Nanobody variants against Diversisporales replication factor A protein 3

The starting design is a 112-residue nanobody that lies against a helix and the neighbouring strands and loops of replication factor A protein 3 from Diversisporales. Nothing here has been measured: all structures and effects on binding are predicted by a model.

Target: MSDVINKATPRINSTLLSKYRNEVVRLIGRVKESSKNSAVLEASDKGQIRILLSPETILQANKIVEIIGRVRDDHSLQELNTTNFGEEFDLDLYENAVQVAQKYSKLFF

Starting design: EVQLVESGGGLVQAGGSLRLSCVASGIISNFDFAAWYRQPPGNERDWVATIFRDVTRYADSVKGRFTVSRDNAKNTLYLQMNSLEPEDTATYYCWDSDSDIWGQGTLVTVSS

The predicted pose of the binder on its target:
């Protein structure tokens, strides 16, 4: 039986981009800078990720957002959906959850 | 498919207690990683508490007064609120990581 968790929309940090090239993933991070059609987020592992924004999406610096997006070959993340979490989110616990999910992804059949 | 419904809000006097519930329907979530947020009238949504497995974290403003917990058999996340203050007046929302959705909110009004 295929691994249902591996086929879901996984939650990632910056180091996992290469693993999920051309897949749709979920990432929560803090907006470091934003401009038209692009942004830089700081992920839960402190890595920075360039986000390719859809034309309608406006991000504000220092806000916490979740990006659902497709990982590009250059390790940027092409945004498909964005959710605002305000100014606070427990990124340290999120990082723990990312690591746990990666550790146990091979246990589901 | 998955819905989150908050309940347990209401009008309570300062110093009182309330227990909020967030009920999930569906087979995807057990609230392994979840959070409570609140939105005071006329303000933005503020973080209240987070739970991941056995670890809980709280905003400084509620630490020692609020407790987050879950009952996986009932697919329910709880927020026990003690020693309530007028500043706790807000609509309370739950968020669940696996389903990645928010509930509709339940209003808590704390009168002096």
């Amino acid at each position: 039986m295929s691994d249902v968790i591996n086929k879901a929309t996984p939650r990632i940090n910056s180091t996992l981009l290469s693993k999920y090239r051309n897949e749709v993933v979920r990432l929560i991070g803090r907006v470091k800078e934003s401009s038209k059609n692009s942004a830089v987020l700081e992920a839960s592992d402190k890595g920075q990720i360039r986000i390719l924004l859809s034309p309608e999406t406006i991000l504000q610096a220092n806000k916490i957002v979740e990006i659902i997006g497709r990982v590009r070959d250059d390790h940027s993340l092409q945004e498909l959906n964005t959710t605002n979490f305000g100014e606070e989110f427990d990124l340290d616990l999120y990082e723990n959850a990312v690591q746990v999910a990666q550790k146990y992804s091979k246990l589901f059949f | 498919e998955v819905q989150l419904v908050e309940s347990g809000g209401g009008l309570v006097q300062a110093g009182g207690s309330l227990r909020l519930s967030c009920v999930a329907s569906g087979i995807i979530s057990n609230f392994d990683f979840a959070a409570w947020y609140r939105q005071p009238p006329g303000n933005e949504r503020d973080w209240v508490a987070t739970i991941f497995r056995d670890v809980t974290r709280y905003a400084d403003s509620v630490k020692g007064r609020f407790t987050v917990s879950r009952d996986n058999a009932k697919n329910t996340l709880y927020l026990q609120m003690n020693s309530l203050e007028p500043e706790d007046t807000a609509t309370y929302y739950c968020w669940d990581s696996d389903s990645d959705i928010w509930g509709q909110g339940t209003l808590v009004t704390v009168s002096s």

Numbering is sequential along each chain rather than by an antibody scheme. The binder's Phe33 (CDR1) and Phe52 (CDR2) rest on the target helix around Leu93 and Ala97, while its Trp95 (CDR3) and Trp102 (framework) cover target Phe85. Around them, binder Glu44, Arg57 and Asp100 form salt bridges with the target's Lys63, Asp90, and Arg11 and Arg26, respectively. Edits always refer to the binder, and each variant is built on and compared with the incumbent, the best design so far.

Scoring S97D, in CDR3, suggests poorer binding. Ser97 makes two hydrogen bonds to target Arg11, one through its backbone. Aspartate trades these for a salt bridge and some contact with the same arginine, which apparently does not make up for the lost bonds.

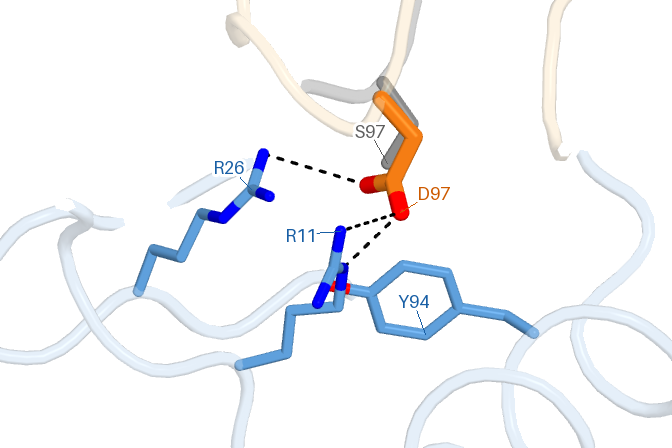
S97D with target Arg11, Arg26 and Tyr94, showing the old side chain in gray, the new one in orange and target residues in blue. Only one of the repeated predictions is pictured each time, with dashes for its possible hydrogen bonds; the text goes by what most predictions agree on, which may be fewer bonds.

S97G on the binder puts predicted binding far below the incumbent's, and the model finds no reliable placement for the nanobody. Glycine removes the hydroxyl that bonds to target Arg11, and its flexibility may also unsettle the backbone bond.

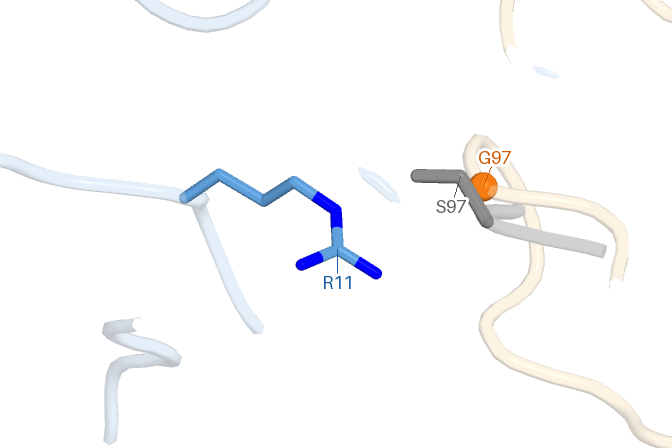
S97G with target Arg11.

Owing to F52Y and R53K, both in CDR2, the modelled complex weakens greatly and its arrangement becomes uncertain. Binder Phe52 lies across target Leu93, Asn96, Ala97 and Val100, and binder Arg53 also touches that valine. Both substitutions are conservative, and this variant cannot separate their effects.

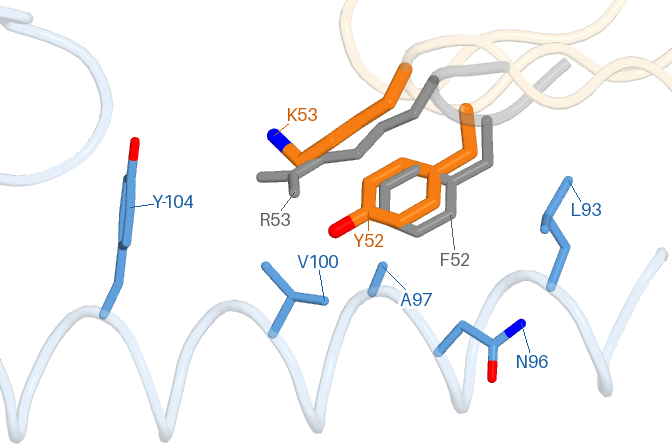
F52Y and R53K with target Leu93, Asn96, Ala97, Val100 and Tyr104.

If we introduce D100G in CDR3, we see tighter predicted binding, and this variant becomes the incumbent. The aspartate forms salt bridges with target Arg11 and Arg26 but also sits near the negatively charged target Glu66. Glycine only grazes all three. Relief from that repulsion, or from fitting a charged group into a tight spot, may outweigh the lost bridges.

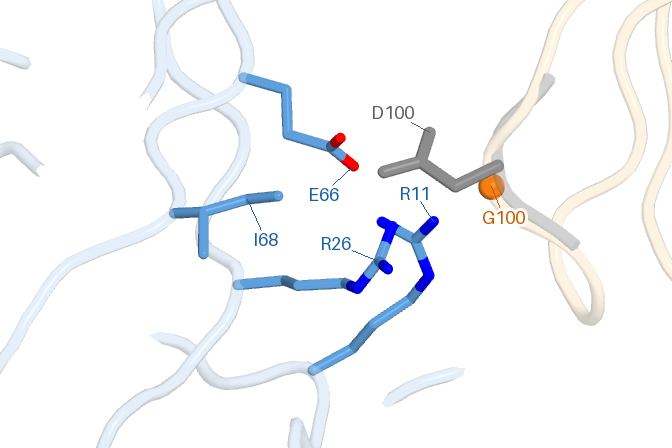
D100G with target Arg11, Arg26, Glu66 and Ile68.

Scoring I27T with G100E suggests much poorer binding, with no dependable docking. Binder Ile27, in CDR1, has no lasting contact with the target, though it could support its own loop. Glutamate at binder position 100 would bring an acid back near target Glu66, but either edit could be responsible.

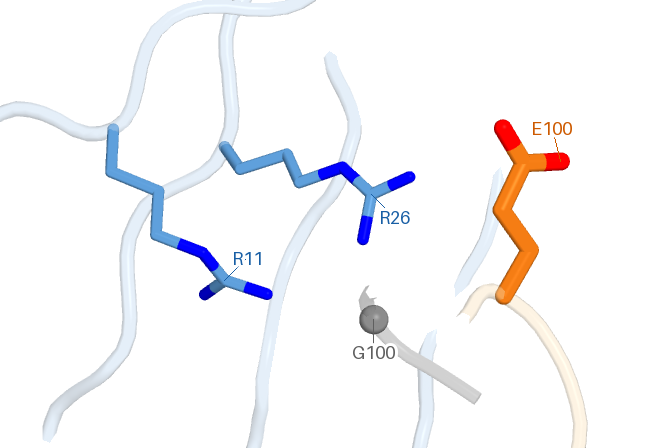
G100E with target Arg11 and Arg26.

With F33Y on the binder, predicted binding is down against the incumbent. Phe33 nestles among target Phe89, Leu93, Tyr94 and Ala97, whereas tyrosine keeps only the last two. The added hydroxyl probably fits poorly in this hydrophobic site and shifts the ring.

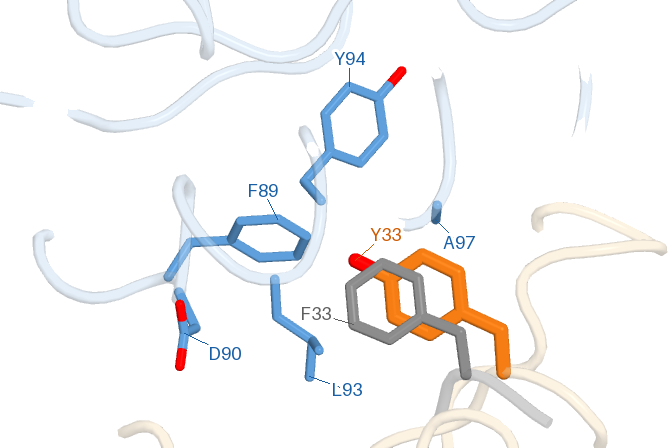
F33Y with target Phe89, Asp90, Leu93, Tyr94 and Ala97.

Owing to R57A, in CDR2, the complex is expected to weaken sharply, and the model cannot settle on a binding mode. Arginine pairs with target Asp90 and leans on Leu93. Alanine offers neither the charge nor the reach, which likely explains the loss.

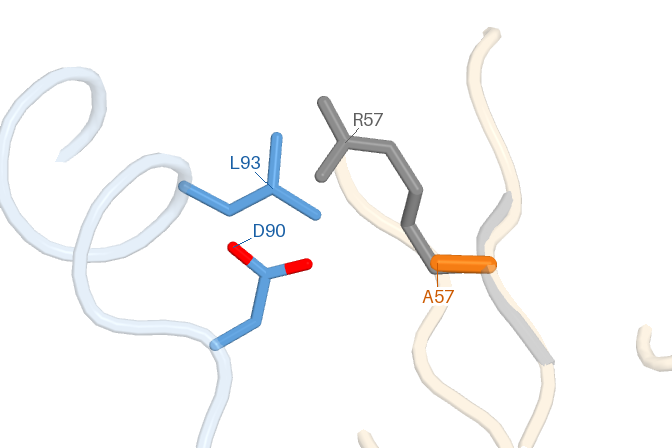
R57A laid onto the earlier design's pose, with target Asp90 and Leu93.

If we introduce F33V, we see much looser predicted binding and an unreliable structure. Valine is hydrophobic but probably too short to span the four target residues that the phenyl ring reaches. Together with the tyrosine variant, this suggests that the site needs both size and nonpolar character.

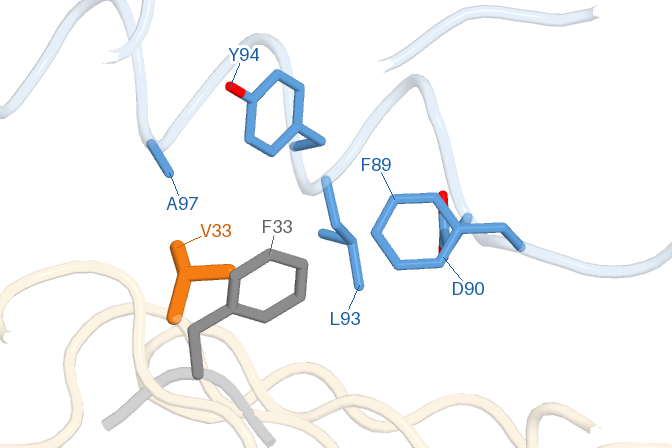
F33V with target Phe89, Asp90, Leu93, Tyr94 and Ala97.

Scoring S97W with I101V, both in CDR3, suggests better binding, and the pair joins D100G in the incumbent. Tryptophan gives up serine's side-chain hydrogen bond but keeps the backbone bond to target Arg11, and its broad ring lies against the target's Arg11, Tyr94, Ala97 and Val98. Binder position 101 makes no persistent contact before or after. The newly covered surface is a plausible source of the gain, although the two edits are not tested separately.

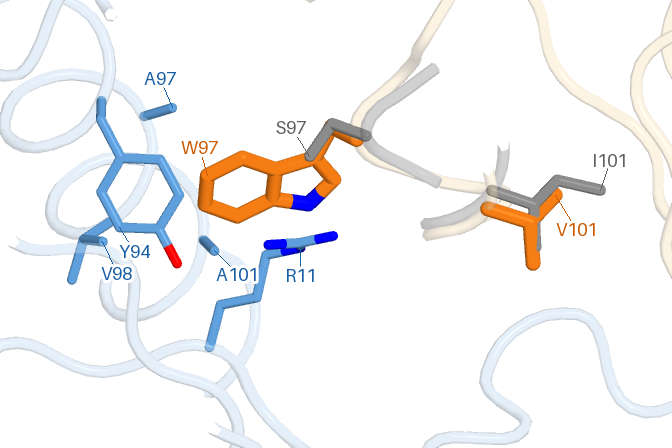
S97W and I101V with target Arg11, Tyr94, Ala97, Val98 and Ala101.

W97D on the binder takes predicted binding far below the incumbent's and leaves the docking in doubt. A small, charged aspartate cannot replace the ring's cover over target Tyr94, Ala97 and Val98. Since Val101 stays in the binder, this result points to the tryptophan as important in its own right.

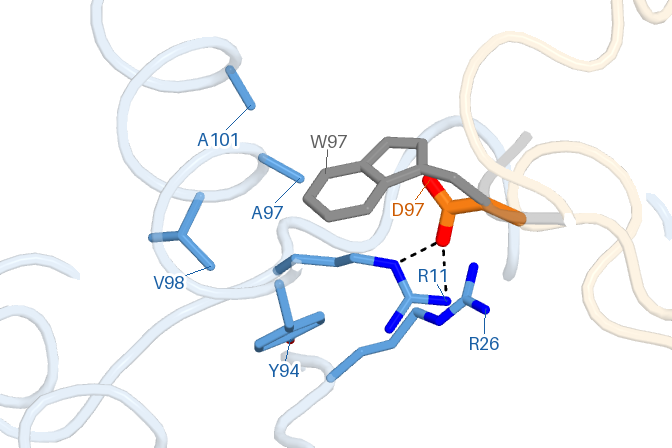
W97D with target Arg11, Arg26, Tyr94, Ala97, Val98 and Ala101.

Owing to F52Y, now alone, the modelled complex strengthens, and the edit is carried forward. Tyrosine retains phenylalanine's contacts with target Leu93, Asn96 and Ala97, and adds hydrogen bonds to Asn96 and the Ala97 backbone. Unlike at binder position 33, the hydroxyl seems to find polar partners. Nearby, binder Thr50 gains contact and a hydrogen bond with target Asp90, and binder Arg57 gains a salt bridge with target Asp92. The binder's Arg53, Val55 and Trp95 lose their hold on the target's Val100, Leu93 and Ile28, respectively. The earlier result with F52Y and R53K may therefore reflect the lysine or the different CDR3 in that variant.

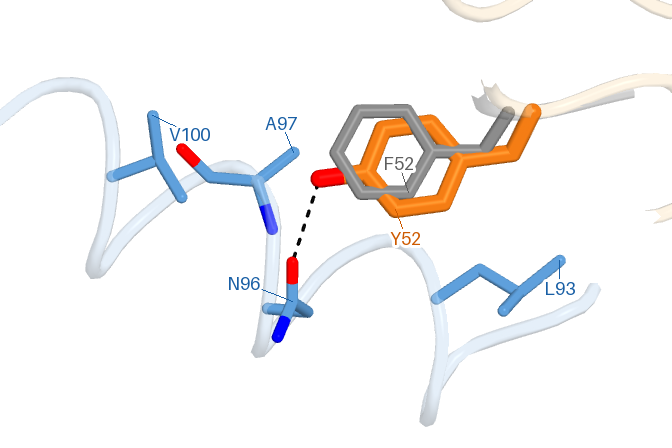
F52Y with target Leu93, Asn96, Ala97 and Val100.

If we introduce R53W with W97Q, we see far looser predicted binding and no trustworthy placement. Binder Arg53 by now only brushes target Asn96 and Val100, while binder Trp97 covers a broad patch. Swapping that ring for a polar glutamine is the likelier cause, but the new bulk in CDR2 could contribute.

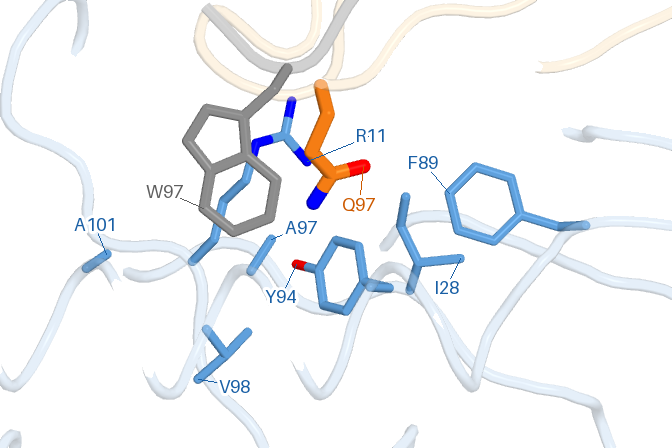
W97Q laid onto the earlier design's pose, with target Arg11, Ile28, Phe89, Tyr94, Ala97, Val98 and Ala101.

Scoring W97D on the incumbent that carries Tyr52 suggests much poorer binding, again without a credible docking. The added CDR2 bonds apparently cannot compensate for removing the ring from target Arg11 and the adjacent helix.

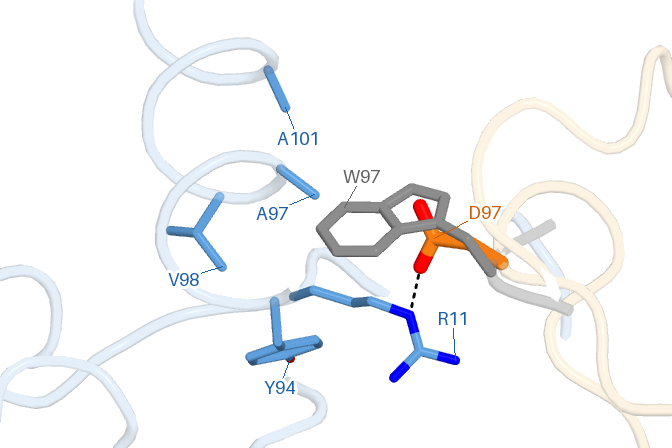
W97D with target Arg11, Tyr94, Ala97, Val98 and Ala101.

With W95I on the binder, predicted binding falls far short of the incumbent's, and the nanobody's position is uncertain. Trp95 sits against target Phe85 and Phe89. The smaller, branched isoleucine presumably cannot match its flat surface against these two rings.

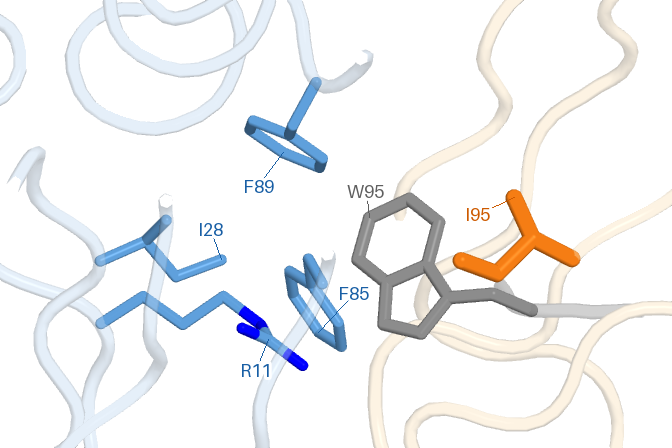
W95I with target Arg11, Ile28, Phe85 and Phe89.

Owing to F33D and W95F, the complex is predicted to weaken severely and has no well-defined arrangement. Both original residues touch target Phe89. One edit puts a charge in a hydrophobic site and the other shrinks the neighbouring ring, so this variant does not show whether Phe95 alone would be tolerated.

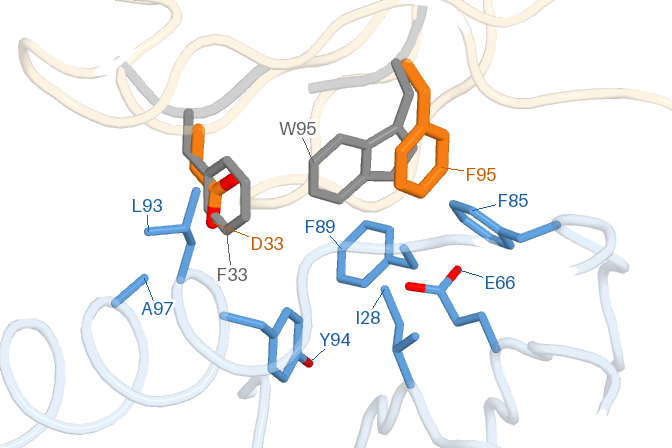
F33D and W95F laid onto the earlier design's pose, with target Ile28, Glu66, Phe85, Phe89, Leu93, Tyr94 and Ala97.

If we introduce T50R in CDR2, we see much looser predicted binding, and the model cannot place the nanobody reliably. Thr50 fits against target Asp90 and hydrogen-bonds to it. Arginine has the complementary charge, but it is probably too long for this space and may crowd binder Arg57, which already pairs with that aspartate.

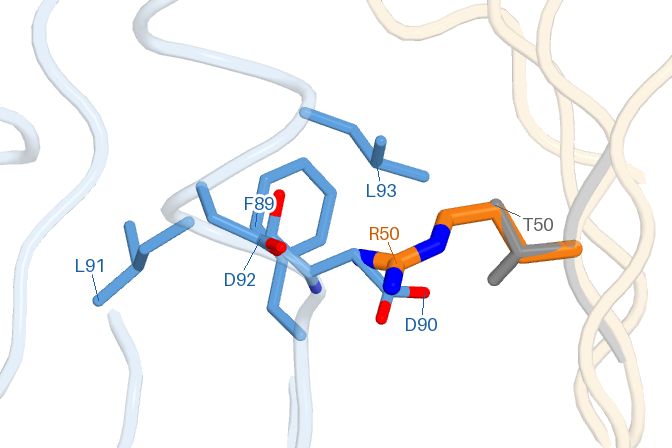
T50R laid onto the earlier design's pose, with target Phe89, Asp90, Leu91, Asp92 and Leu93.

The best design overall carries F52Y, S97W, D100G and I101V. Its predicted binding is far better than the starting design's, and its interface is modelled with confidence.

Final design: EVQLVESGGGLVQAGGSLRLSCVASGIISNFDFAAWYRQPPGNERDWVATIYRDVTRYADSVKGRFTVSRDNAKNTLYLQMNSLEPEDTATYYCWDWDSGVWGQGTLVTVSS

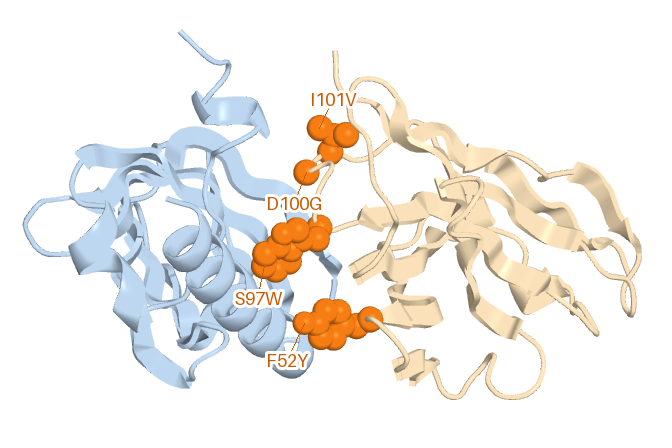
The final complex, with the target in pale blue, the binder in pale orange and side chains that differ from the start as orange spheres.

Against this target, the predictions favor an aromatic core on the binder: Phe33 in the hydrophobic site around target Phe89 and Leu93, Trp95 against target Phe85 and Phe89, and Trp97 between target Arg11 and the helix. At binder position 52 they favor tyrosine, whose hydroxyl can find partners on the helix. The target's acidic Asp90 and Asp92 suit a long, positive Arg57, with a compact Thr50 bonding to Asp90. Binder position 100 does best as glycine, which in the final model bonds to target Arg26 through its backbone. The framework contacts of binder Tyr37, Glu44, Trp47 and Trp102 persist but are untested.

The predictions argue against smaller or more polar side chains at binder positions 33 and 97, an aliphatic replacement at 95, a long side chain at 50, and removing the arginine at 57. They also disfavor aspartate at binder positions 97 and 100, even though it can form salt bridges with the target's arginines from either one.